# Refining an antibody against a MarR family regulator

The target is a MarR family winged helix-turn-helix transcriptional regulator from Pseudomonadota.

Target sequence, whose residues carry no prefix: MGEFDVLAALRRKGPPYQLSPNQLQSMVLISSGALTNRINRLEEAALVTRSPDPEDRRGVIVTLTDKGLAVIEDAVVHHLAAEAELIETLDAEERAQLAGLLKKLLQAHED

Starting antibody Fv, numbered sequentially along its heavy (H:) and light (L:) chains: VH: QVQLQQWGAGLLKPSETLSLTCGVYGESLSGYYWSWVRQPPGKRLEWIGEISSSGTTYYHPSLKSRVTISLDMSKNQFSLNLTSVTAADTAVYFCARFPAYGDESSGPWGQGTLVTVSS VL: DIQMTQSPSFVSASVGDRVTITCRASQGDFYRLAWYQQKPGKAPKLVIYAADKLQSGVPSRFSGSGSGTEFTLTISSLQPEDFATYYCQHGSSYLSFGQGTKLEIK

The predicted pose of the binder on its target:
């Protein structure tokens, strides 16, 4: 589940689906240690690869594999299907309540 | 468990060549950078250079005209030669293992060798 | 090359204190930022890598944080064996070390 954010960031970047760990951290908004652990688990699962940065040999480029792309594309489809079903089960009053709660949370983070 | 042990002469005269060797025990040289780092008395650590298991070398620009780092796969050793030494080269010299990727842990380090260049 | 600046240069502290050391890098990539402990006459010992990952065998009172160009090492409750010099290090094409922070007993 937590690895979804990393895969999604790579997919959103577009082909060739590459980001540095610094770029990933700015997109995923988690601690550096948590991000490093997620990258390691994704690499172990063959969903991403690490390669040297051609401009900086100790630099790291994280790239989505074909398997990783298939996984995130499938997860996006299921996520969108679940969201469509969830929204359909809420009436107008419930949608307004949800919007208010989300606005409250957003305003708390702005302060 | 990987261990690094280093040896070589610690007292030199100006213009001589510093020569140190680092033995790697408990693991092969593959997949790592094998580095030399020095520390002049009371100063910060200074990276000198390194060699990959394929034999590719990388040197700090300030030293590259005087530095040679070599690899001996058959002995599982790597070495440092620094030519034309001066008093400014007086330091403790360490060998160390560094990973290929910067997000991985480094080490181990050798025990260090004090090299003194007499005036 | 990457310039690494540590502050403070010296810390005088007592056992049990919380100590924070800061490192500023001229270019920052958290994933290549490490902290080392060095005692006199000894090789440096890795404490933290990738800005906040604890090296195996290092006590959990050590922690790292930071992103961008500013990073910290924190010791939450200082122990007698923690008195040493601490260096930050950036793993660019040329490894760069900070000037060190000496942590002394008060």
């Amino acid at each position: 589940m937590g690895e979804f954010d990393v895969l999604a960031a790579l997919r959103r970047k577009g082909p060739p689906y590459q980001l540095s760990p610094n770029q990933l951290q700015s997109m995923v908004l988690i601690s550096s240690g948590a991000l490093t652990n997620r990258i390691n688990r994704l690499e172990e699962a063959a969903l991403v690869t690490r390669s040297p940065d051609p401009e900086d040999r100790r630099g790291v480029i994280v790239t989505l594999t074909d398997k990783g792309l298939a996984v995130i594309e499938d997860a996006v489809v299921h996520h969108l299907a679940a969201e469509a079903e969830l929204i359909e089960t809420l009436d107008a009053e419930e949608r307004a309540q949800l919007a208010g709660l989300l606005k409250k949370l957003l305003q708390a983070h702005e302060d | 468990q990987v261990q690094l042990q280093q040896w070589g002469a610690g007292l030199l005269k100006p213009s001589e060549t510093l020569s140190l060797t680092c033995g790697v025990y408990g693991e092969s040289l593959s997949g790592y950078y094998w580095s030399w780092v020095r520390q002049p008395p009371g100063k910060r650590l200074e990276w000198i250079g390194e060699i990959s298991s394929s034999g590719t070398t990388y040197y700090h620009p300030s030293l590259k005209s005087r530095v040679t780092i070599s690899l001996d796969m058959s002995k599982n050793q790597f070495s440092l030669n620094l030519t034309s030494v001066t008093a400014a080269d007086t330091a403790v010299y360490f060998c160390a293992r560094f990973p290929a990727y910067g997000d991985e842990s480094s080490g181990p380090w050798g025990q260090g060798t004090l090299v003194t260049v007499s005036s | 090359d990457i310039q690494m600046t540590q502050s403070p240069s010296f810390v005088s502290a007592s056992v049990g204190d919380r100590v924070t050391i800061t490192c500023r890098a001229s270019q920052g990539d958290f994933y290549r930022l490490a902290w080392y402990q060095q005692k006199p006459g000894k090789a440096p010992k890795l404490v933290i890598y990738a800005a906040d990952k604890l090296q195996s065998g290092v006590p959990s009172r050590f922690s790292g944080s930071g992103s961008g160009t500013e990073f910290t090492l924190t010791i939450s409750s200082l122990q007698p064996e923690d008195f040493a010099t601490y260096y930050c290090q950036h793993g660019s094409s040329y490894l760069s070390f900070g000037q060190g922070t000496k942590l002394e007993i008060k």

All structures and binding effects here come from computer prediction, not laboratory measurement.

## Glutamate in place of L:Arg32

What does this replacement mean for binding? Predicted binding is greatly reduced, so the starting design remains the template.

L:Arg32, in CDR-L1, forms a salt bridge with Asp56 and rests against Arg58 and Gly59 in a target loop. With glutamate, no reliable pose emerges, plausibly because one acid now faces another.

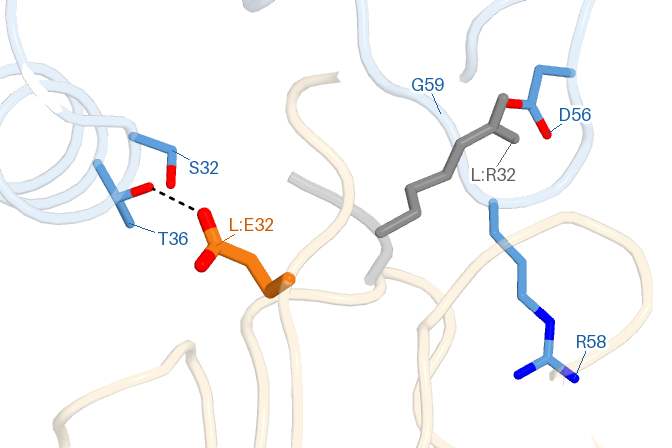
Glutamate (orange) in place of L:Arg32 (gray), with the target's Asp56, Arg58 and Gly59 (blue). Dashes in these pictures mark polar contacts in a single prediction; the text counts only contacts that most of the models share.

## Glycine in place of H:Tyr101, glutamate of H:Asp103 and L:Arg32, asparagine of L:Lys53

Would these replacements hurt binding? Yes, they are predicted to hurt badly, and the template stays.

In CDR-H3, H:Tyr101 covers the strand residues Arg50, Ser51, Pro52 and Val60 and hydrogen-bonds to Arg50's backbone, while H:Asp103 pairs with Arg50's charge. L:Lys53 meets Thr36 and Asn37 on a helix. The design has no dependable pose. Losing the ring looks costly, but glutamate at L:32 could suffice as an explanation.

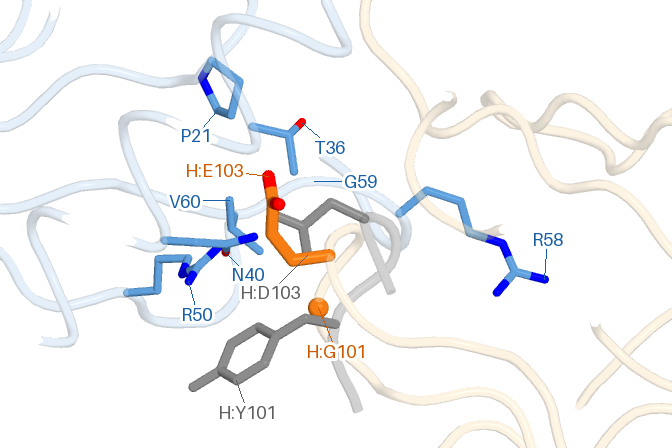
Glycine in place of H:Tyr101 and glutamate in place of H:Asp103, with Arg50 and Val60.

## Glutamine in place of H:Gly102

Can this replacement be regarded as beneficial? No, it is predicted to be detrimental and is dropped.

H:Gly102 makes a backbone-to-backbone hydrogen bond with Arg58. With glutamine the placement becomes uncertain, suggesting that so close an approach leaves little room for a long side chain.

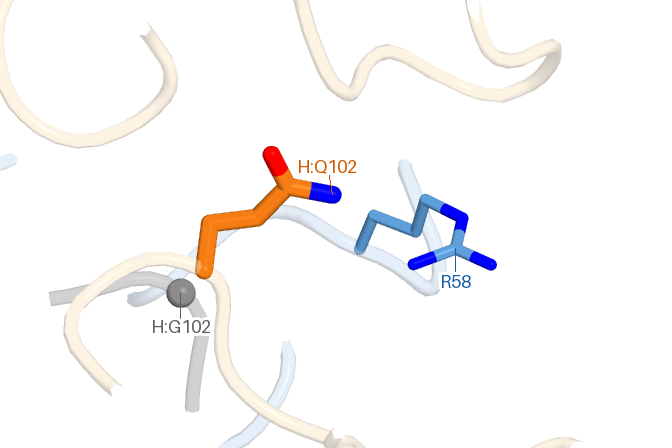
Glutamine in place of H:Gly102, with Arg58.

## Leucine in place of H:Phe98, glycine of H:Asp103, proline of L:Phe30, tyrosine of L:Ala51

Does this combination favour or disfavour binding? It strongly disfavours predicted binding, leaving the template unchanged.

L:Phe30 lies against Pro21, Asn22, Gln25, Ser32 and Leu35, and its backbone bonds to Asn22. Proline lacks both the aromatic ring and the amide hydrogen, while glycine at H:103 cannot pair with Arg50. H:Phe98 and L:Ala51 only graze the target. No trustworthy pose results, and the causes cannot be separated.

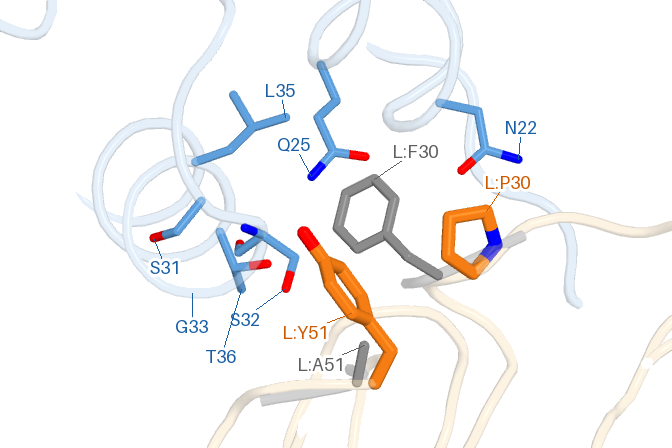
Proline in place of L:Phe30 and tyrosine in place of L:Ala51, laid onto the template's pose near Asn22, Gln25 and Ser32.

## Asparagine in place of H:Tyr58, tyrosine of L:Arg32, glycine of L:Ser92, isoleucine of L:Leu95

Is this design expected to increase affinity? No, a large decrease is expected, and it is set aside.

H:Tyr58 packs against Arg57 and L:Leu95 against Arg58, while L:Ser92 brushes the same loop. The design removes a ring beside Arg57 and the charge facing Asp56. Either might explain why it finds no settled position.

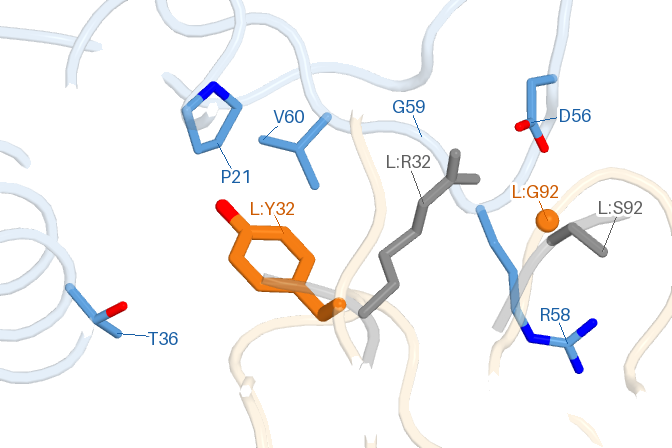
Tyrosine in place of L:Arg32 and glycine in place of L:Ser92, laid onto the template's pose near Asp56 and Arg58.

## Tyrosine in place of H:Gly102 and H:Asp103, asparagine of L:Phe30, glutamine of L:Ser92

Suppose these were introduced: what would happen? Binding is predicted to weaken sharply, so the template holds.

Bulky rings replace the glycine beside Arg58 and the acid paired with Arg50, while L:30 loses its ring. Crowding and lost contacts may both contribute to the absence of a credible pose.

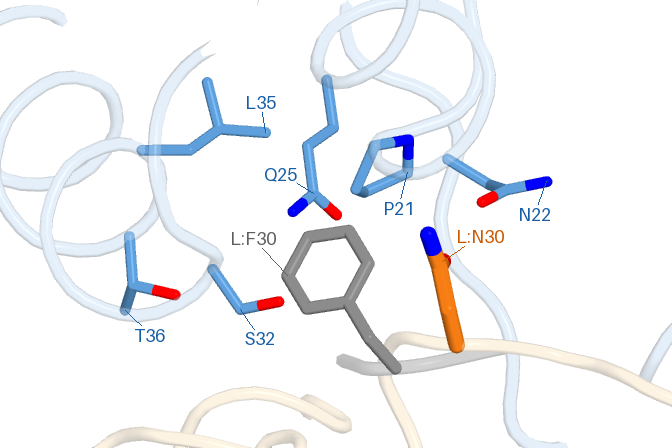
Asparagine in place of L:Phe30, with Pro21, Asn22, Gln25 and Leu35.

## Glutamine in place of H:Tyr33, asparagine of L:Asp52, aspartate of L:Ser93

What is the consequence for binding? A large predicted reduction, and none of these is kept.

H:Tyr33 leans on Arg57, L:Asp52 hydrogen-bonds to Ser32 and Gly33's backbone, and L:Ser93 bonds to Asp56 and Arg57. The new complex is poorly defined. Aspartate beside Asp56 may be repelled, though it is not tested alone.

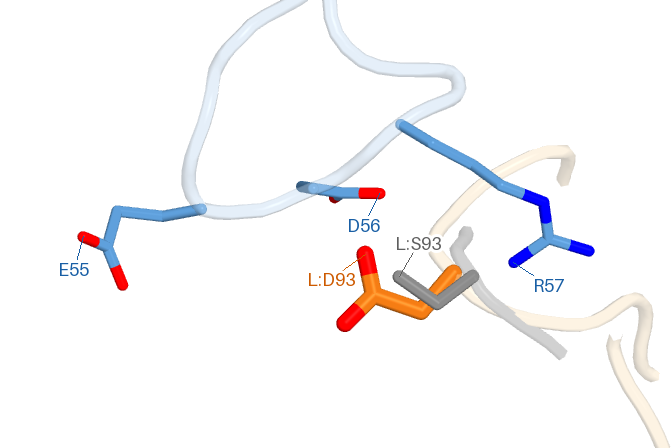
Aspartate in place of L:Ser93, laid onto the template's pose near Glu55, Asp56 and Arg57.

## Glutamine in place of L:Phe30

Would this hurt how the antibody sticks? Yes, it is predicted to hurt greatly, and phenylalanine stays.

Glutamine yields no reliable pose. This template seems to depend on the ring's broad packing, from Pro21 to Leu35, which a flexible polar chain would struggle to match.

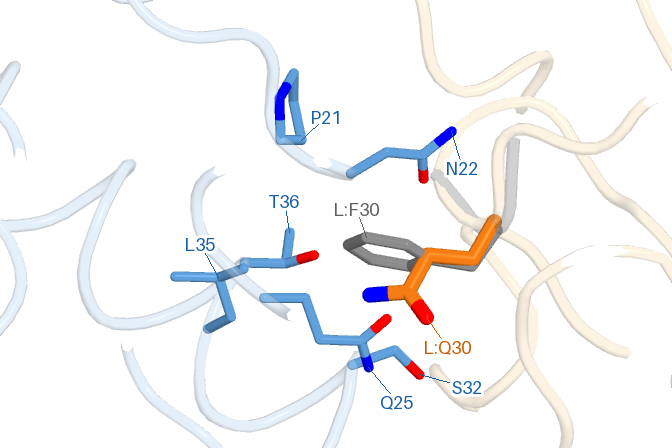
Glutamine in place of L:Phe30, laid onto the template's pose near Pro21, Gln25 and Leu35.

## Glutamate in place of H:Ala100, lysine of H:Glu104, glutamine of L:Ser93

Can these replacements be regarded as beneficial? Yes, a benefit is predicted, and all three enter the template.

H:Glu104 hardly reaches Arg50, whereas lysine packs against it, hydrogen-bonds to Asn40 and forms a salt bridge with Glu43. These helix contacts may outweigh the like charge of Arg50, although no design isolates them. L:Gln93 keeps the backbone bond to Arg57 but loses serine's bonds to Asp56, and H:100 remains marginal. Elsewhere, H:Tyr33 gains packing against Arg58 and L:Asp29 stops packing against Asn22.

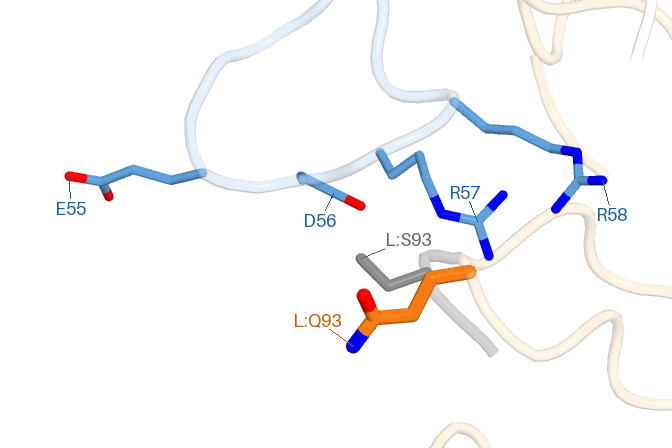
Glutamine in place of L:Ser93, with Asp56, Arg57 and Arg58.

## Glutamine in place of L:Phe30 in the H:Lys104 template

Does glutamine favour or disfavour binding here? It disfavours predicted binding, and the template is retained.

This time a pose forms, with hydrogen bonds to Asn22 and Gln25 replacing the ring's packing. L:Tyr31 gains contact with Gln25 and Ser32 but leaves Val60, and L:Gly28 loses its bond to Asn22. The new bonds apparently do not repay those losses.

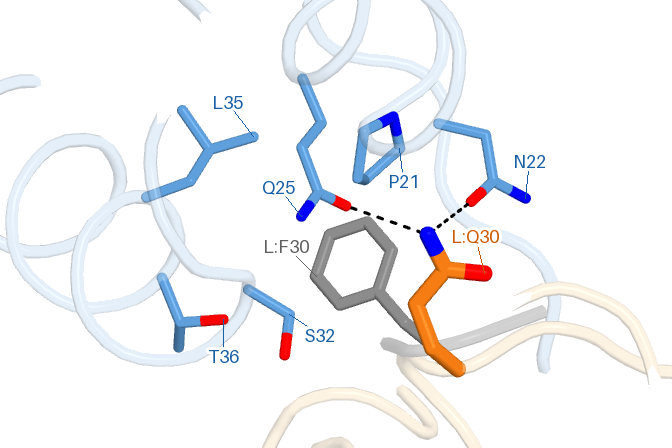
Glutamine in place of L:Phe30, with Asn22, Gln25 and Ser32.

## Tyrosine in place of L:Arg32

Is this replacement expected to raise affinity? No, a steep fall is expected, so arginine remains.

Tyrosine offers packing surface but cannot reproduce the salt bridge to Asp56. The pose becomes unreliable, suggesting that bulk cannot stand in for charge here.

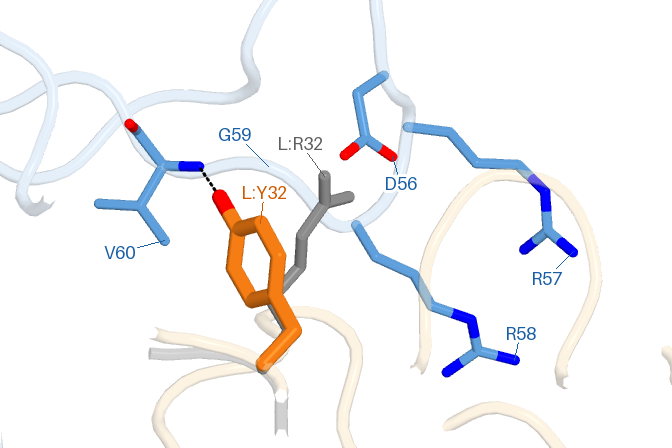
Tyrosine in place of L:Arg32, with Asp56, Arg58 and Gly59.

## Histidine in place of H:Tyr33, leucine of H:Pro99, proline of L:Tyr31

Suppose the antibody carried these: how would it fare? Predicted binding weakens severely, and the template stands.

L:Tyr31 spans Pro21, Asn22, Gly59 and Val60 and hydrogen-bonds to Val60's backbone, a reach proline lacks. H:Tyr33 packs against Arg57 and Arg58, while H:Pro99 skims Arg58. No clear pose survives, and moving prolines may also reshape the antibody's loops.

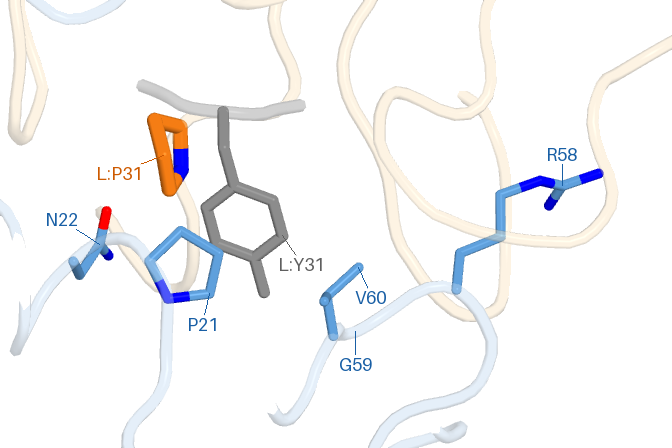
Proline in place of L:Tyr31, laid onto the template's pose near Pro21, Asn22 and Val60.

## Tyrosine in place of L:Phe30

What does this replacement do to binding? It enhances predicted binding and joins the template.

Tyrosine keeps the packing against Pro21, Asn22, Gln25 and Ser32. It also recovers the Leu35 contact and backbone bond to Asn22 seen in the starting design, though L:Arg32 leaves Gly59. The hydroxyl shows no bond of its own, so better seating of the ring may explain the gain.

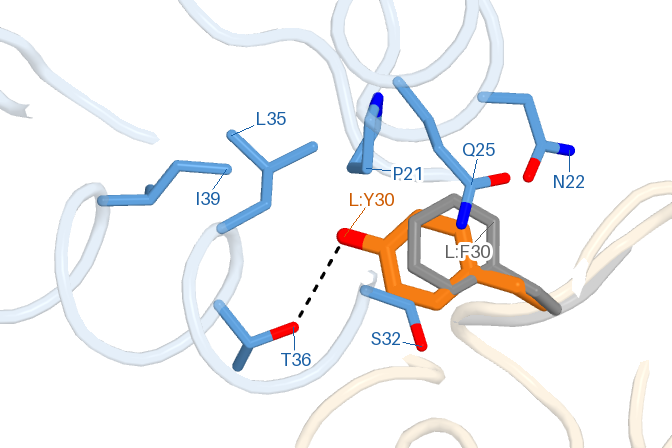
Tyrosine in place of L:Phe30, with Pro21, Asn22, Gln25, Ser32 and Leu35.

## Glutamine in place of L:Arg32

Would this hurt binding? Yes, it is predicted to hurt a great deal and is discarded.

Here arginine pairs with Asp56, bonds to Arg57's backbone and lies against Arg58. Glutamine can donate hydrogen bonds, yet gives no dependable pose. Together with glutamate and tyrosine, this points to a need for arginine's charge and reach.

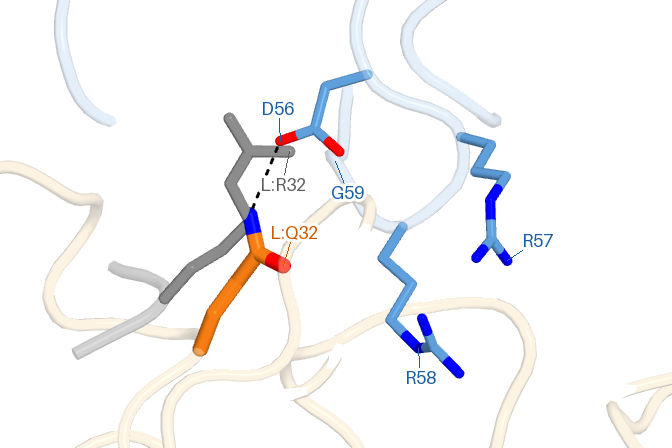
Glutamine in place of L:Arg32, with Asp56, Arg57 and Arg58.

## Histidine in place of H:Tyr32, alanine of H:Gly102, glutamine of L:Tyr30, aspartate of L:Tyr94

Can this set be regarded as beneficial? Yes, it is predicted to help and becomes the template.

H:Ala102 trades glycine's backbone bond for packing against Arg58. L:Gln30 gives up the ring's contacts and hydrogen-bonds to Gln25. Nearby, the backbones of L:Tyr31 and L:Ala50 gain bonds to Ser32, and L:Asp52 gains one to Ser31. H:Tyr33 and L:Arg32 stop packing against Arg58, and L:Arg32 loses its Arg57 bond. Neither H:His32 nor L:Asp94 touches the target steadily.

Glutamine at L:30 fares poorly alone in earlier templates, so the new bonds around Ser32 may compensate here. No single replacement can take the credit.

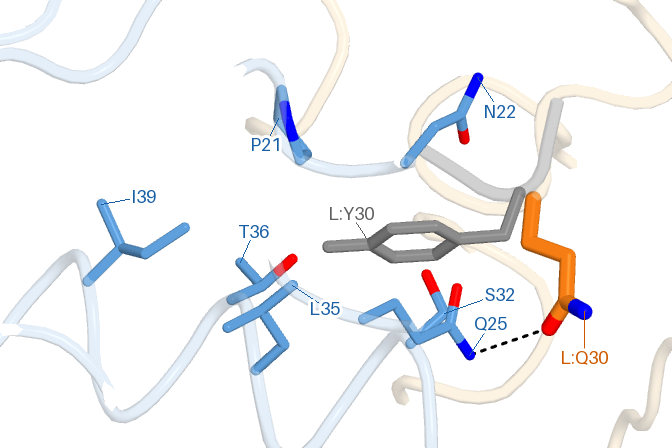
Glutamine in place of L:Tyr30, with Asn22, Gln25 and Ser32.

## What the target wants

That last design is the best overall, with a confidently modelled interface and far better predicted binding than the start.

Its sequence is: VH: QVQLQQWGAGLLKPSETLSLTCGVYGESLSGHYWSWVRQPPGKRLEWIGEISSSGTTYYHPSLKSRVTISLDMSKNQFSLNLTSVTAADTAVYFCARFPEYADKSSGPWGQGTLVTVSS VL: DIQMTQSPSFVSASVGDRVTITCRASQGDQYRLAWYQQKPGKAPKLVIYAADKLQSGVPSRFSGSGSGTEFTLTISSLQPEDFATYYCQHGSQDLSFGQGTKLEIK

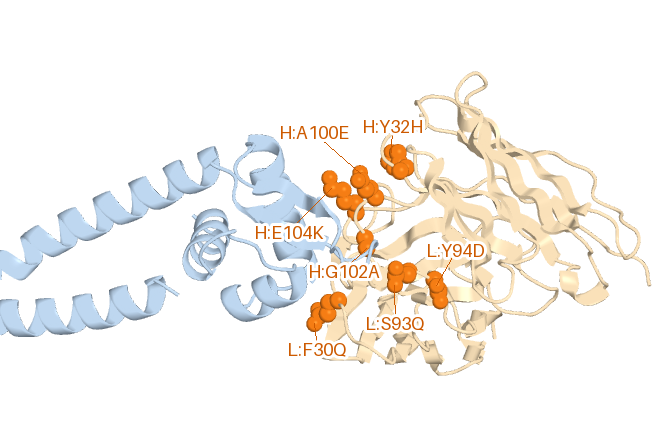
The final complex, with the target pale blue, the antibody pale orange and side chains that differ from the start as orange spheres.

The predictions favour complementary charges along the target's Asp56 to Arg58 loop. Arginine at L:32, facing Asp56, has the clearest support. The acid H:Glu50 pairs with Arg57 and Arg58, while H:Tyr58 and L:Leu95 supply packing and L:Gln93 bonds to Arg57. In CDR-H3, the favoured design has an aromatic ring at H:101 over the strands, a small residue at H:102, an acid at H:103 for Arg50 and lysine at H:104 for Glu43, though only H:102 is varied alone.

On the helices, L:Tyr31 links Pro21 and Asn22 to the strand residue Val60, while polar L:Asp52 and L:Lys53 engage Ser31, Gly33 and Asn37. At L:30, tyrosine is the favoured single replacement, and glutamine appears in an improved design only alongside other changes.

The predictions argue against removing the positive charge at L:32, placing a long side chain at H:102, stripping the L:30 ring in isolation, or replacing several established contacts at once.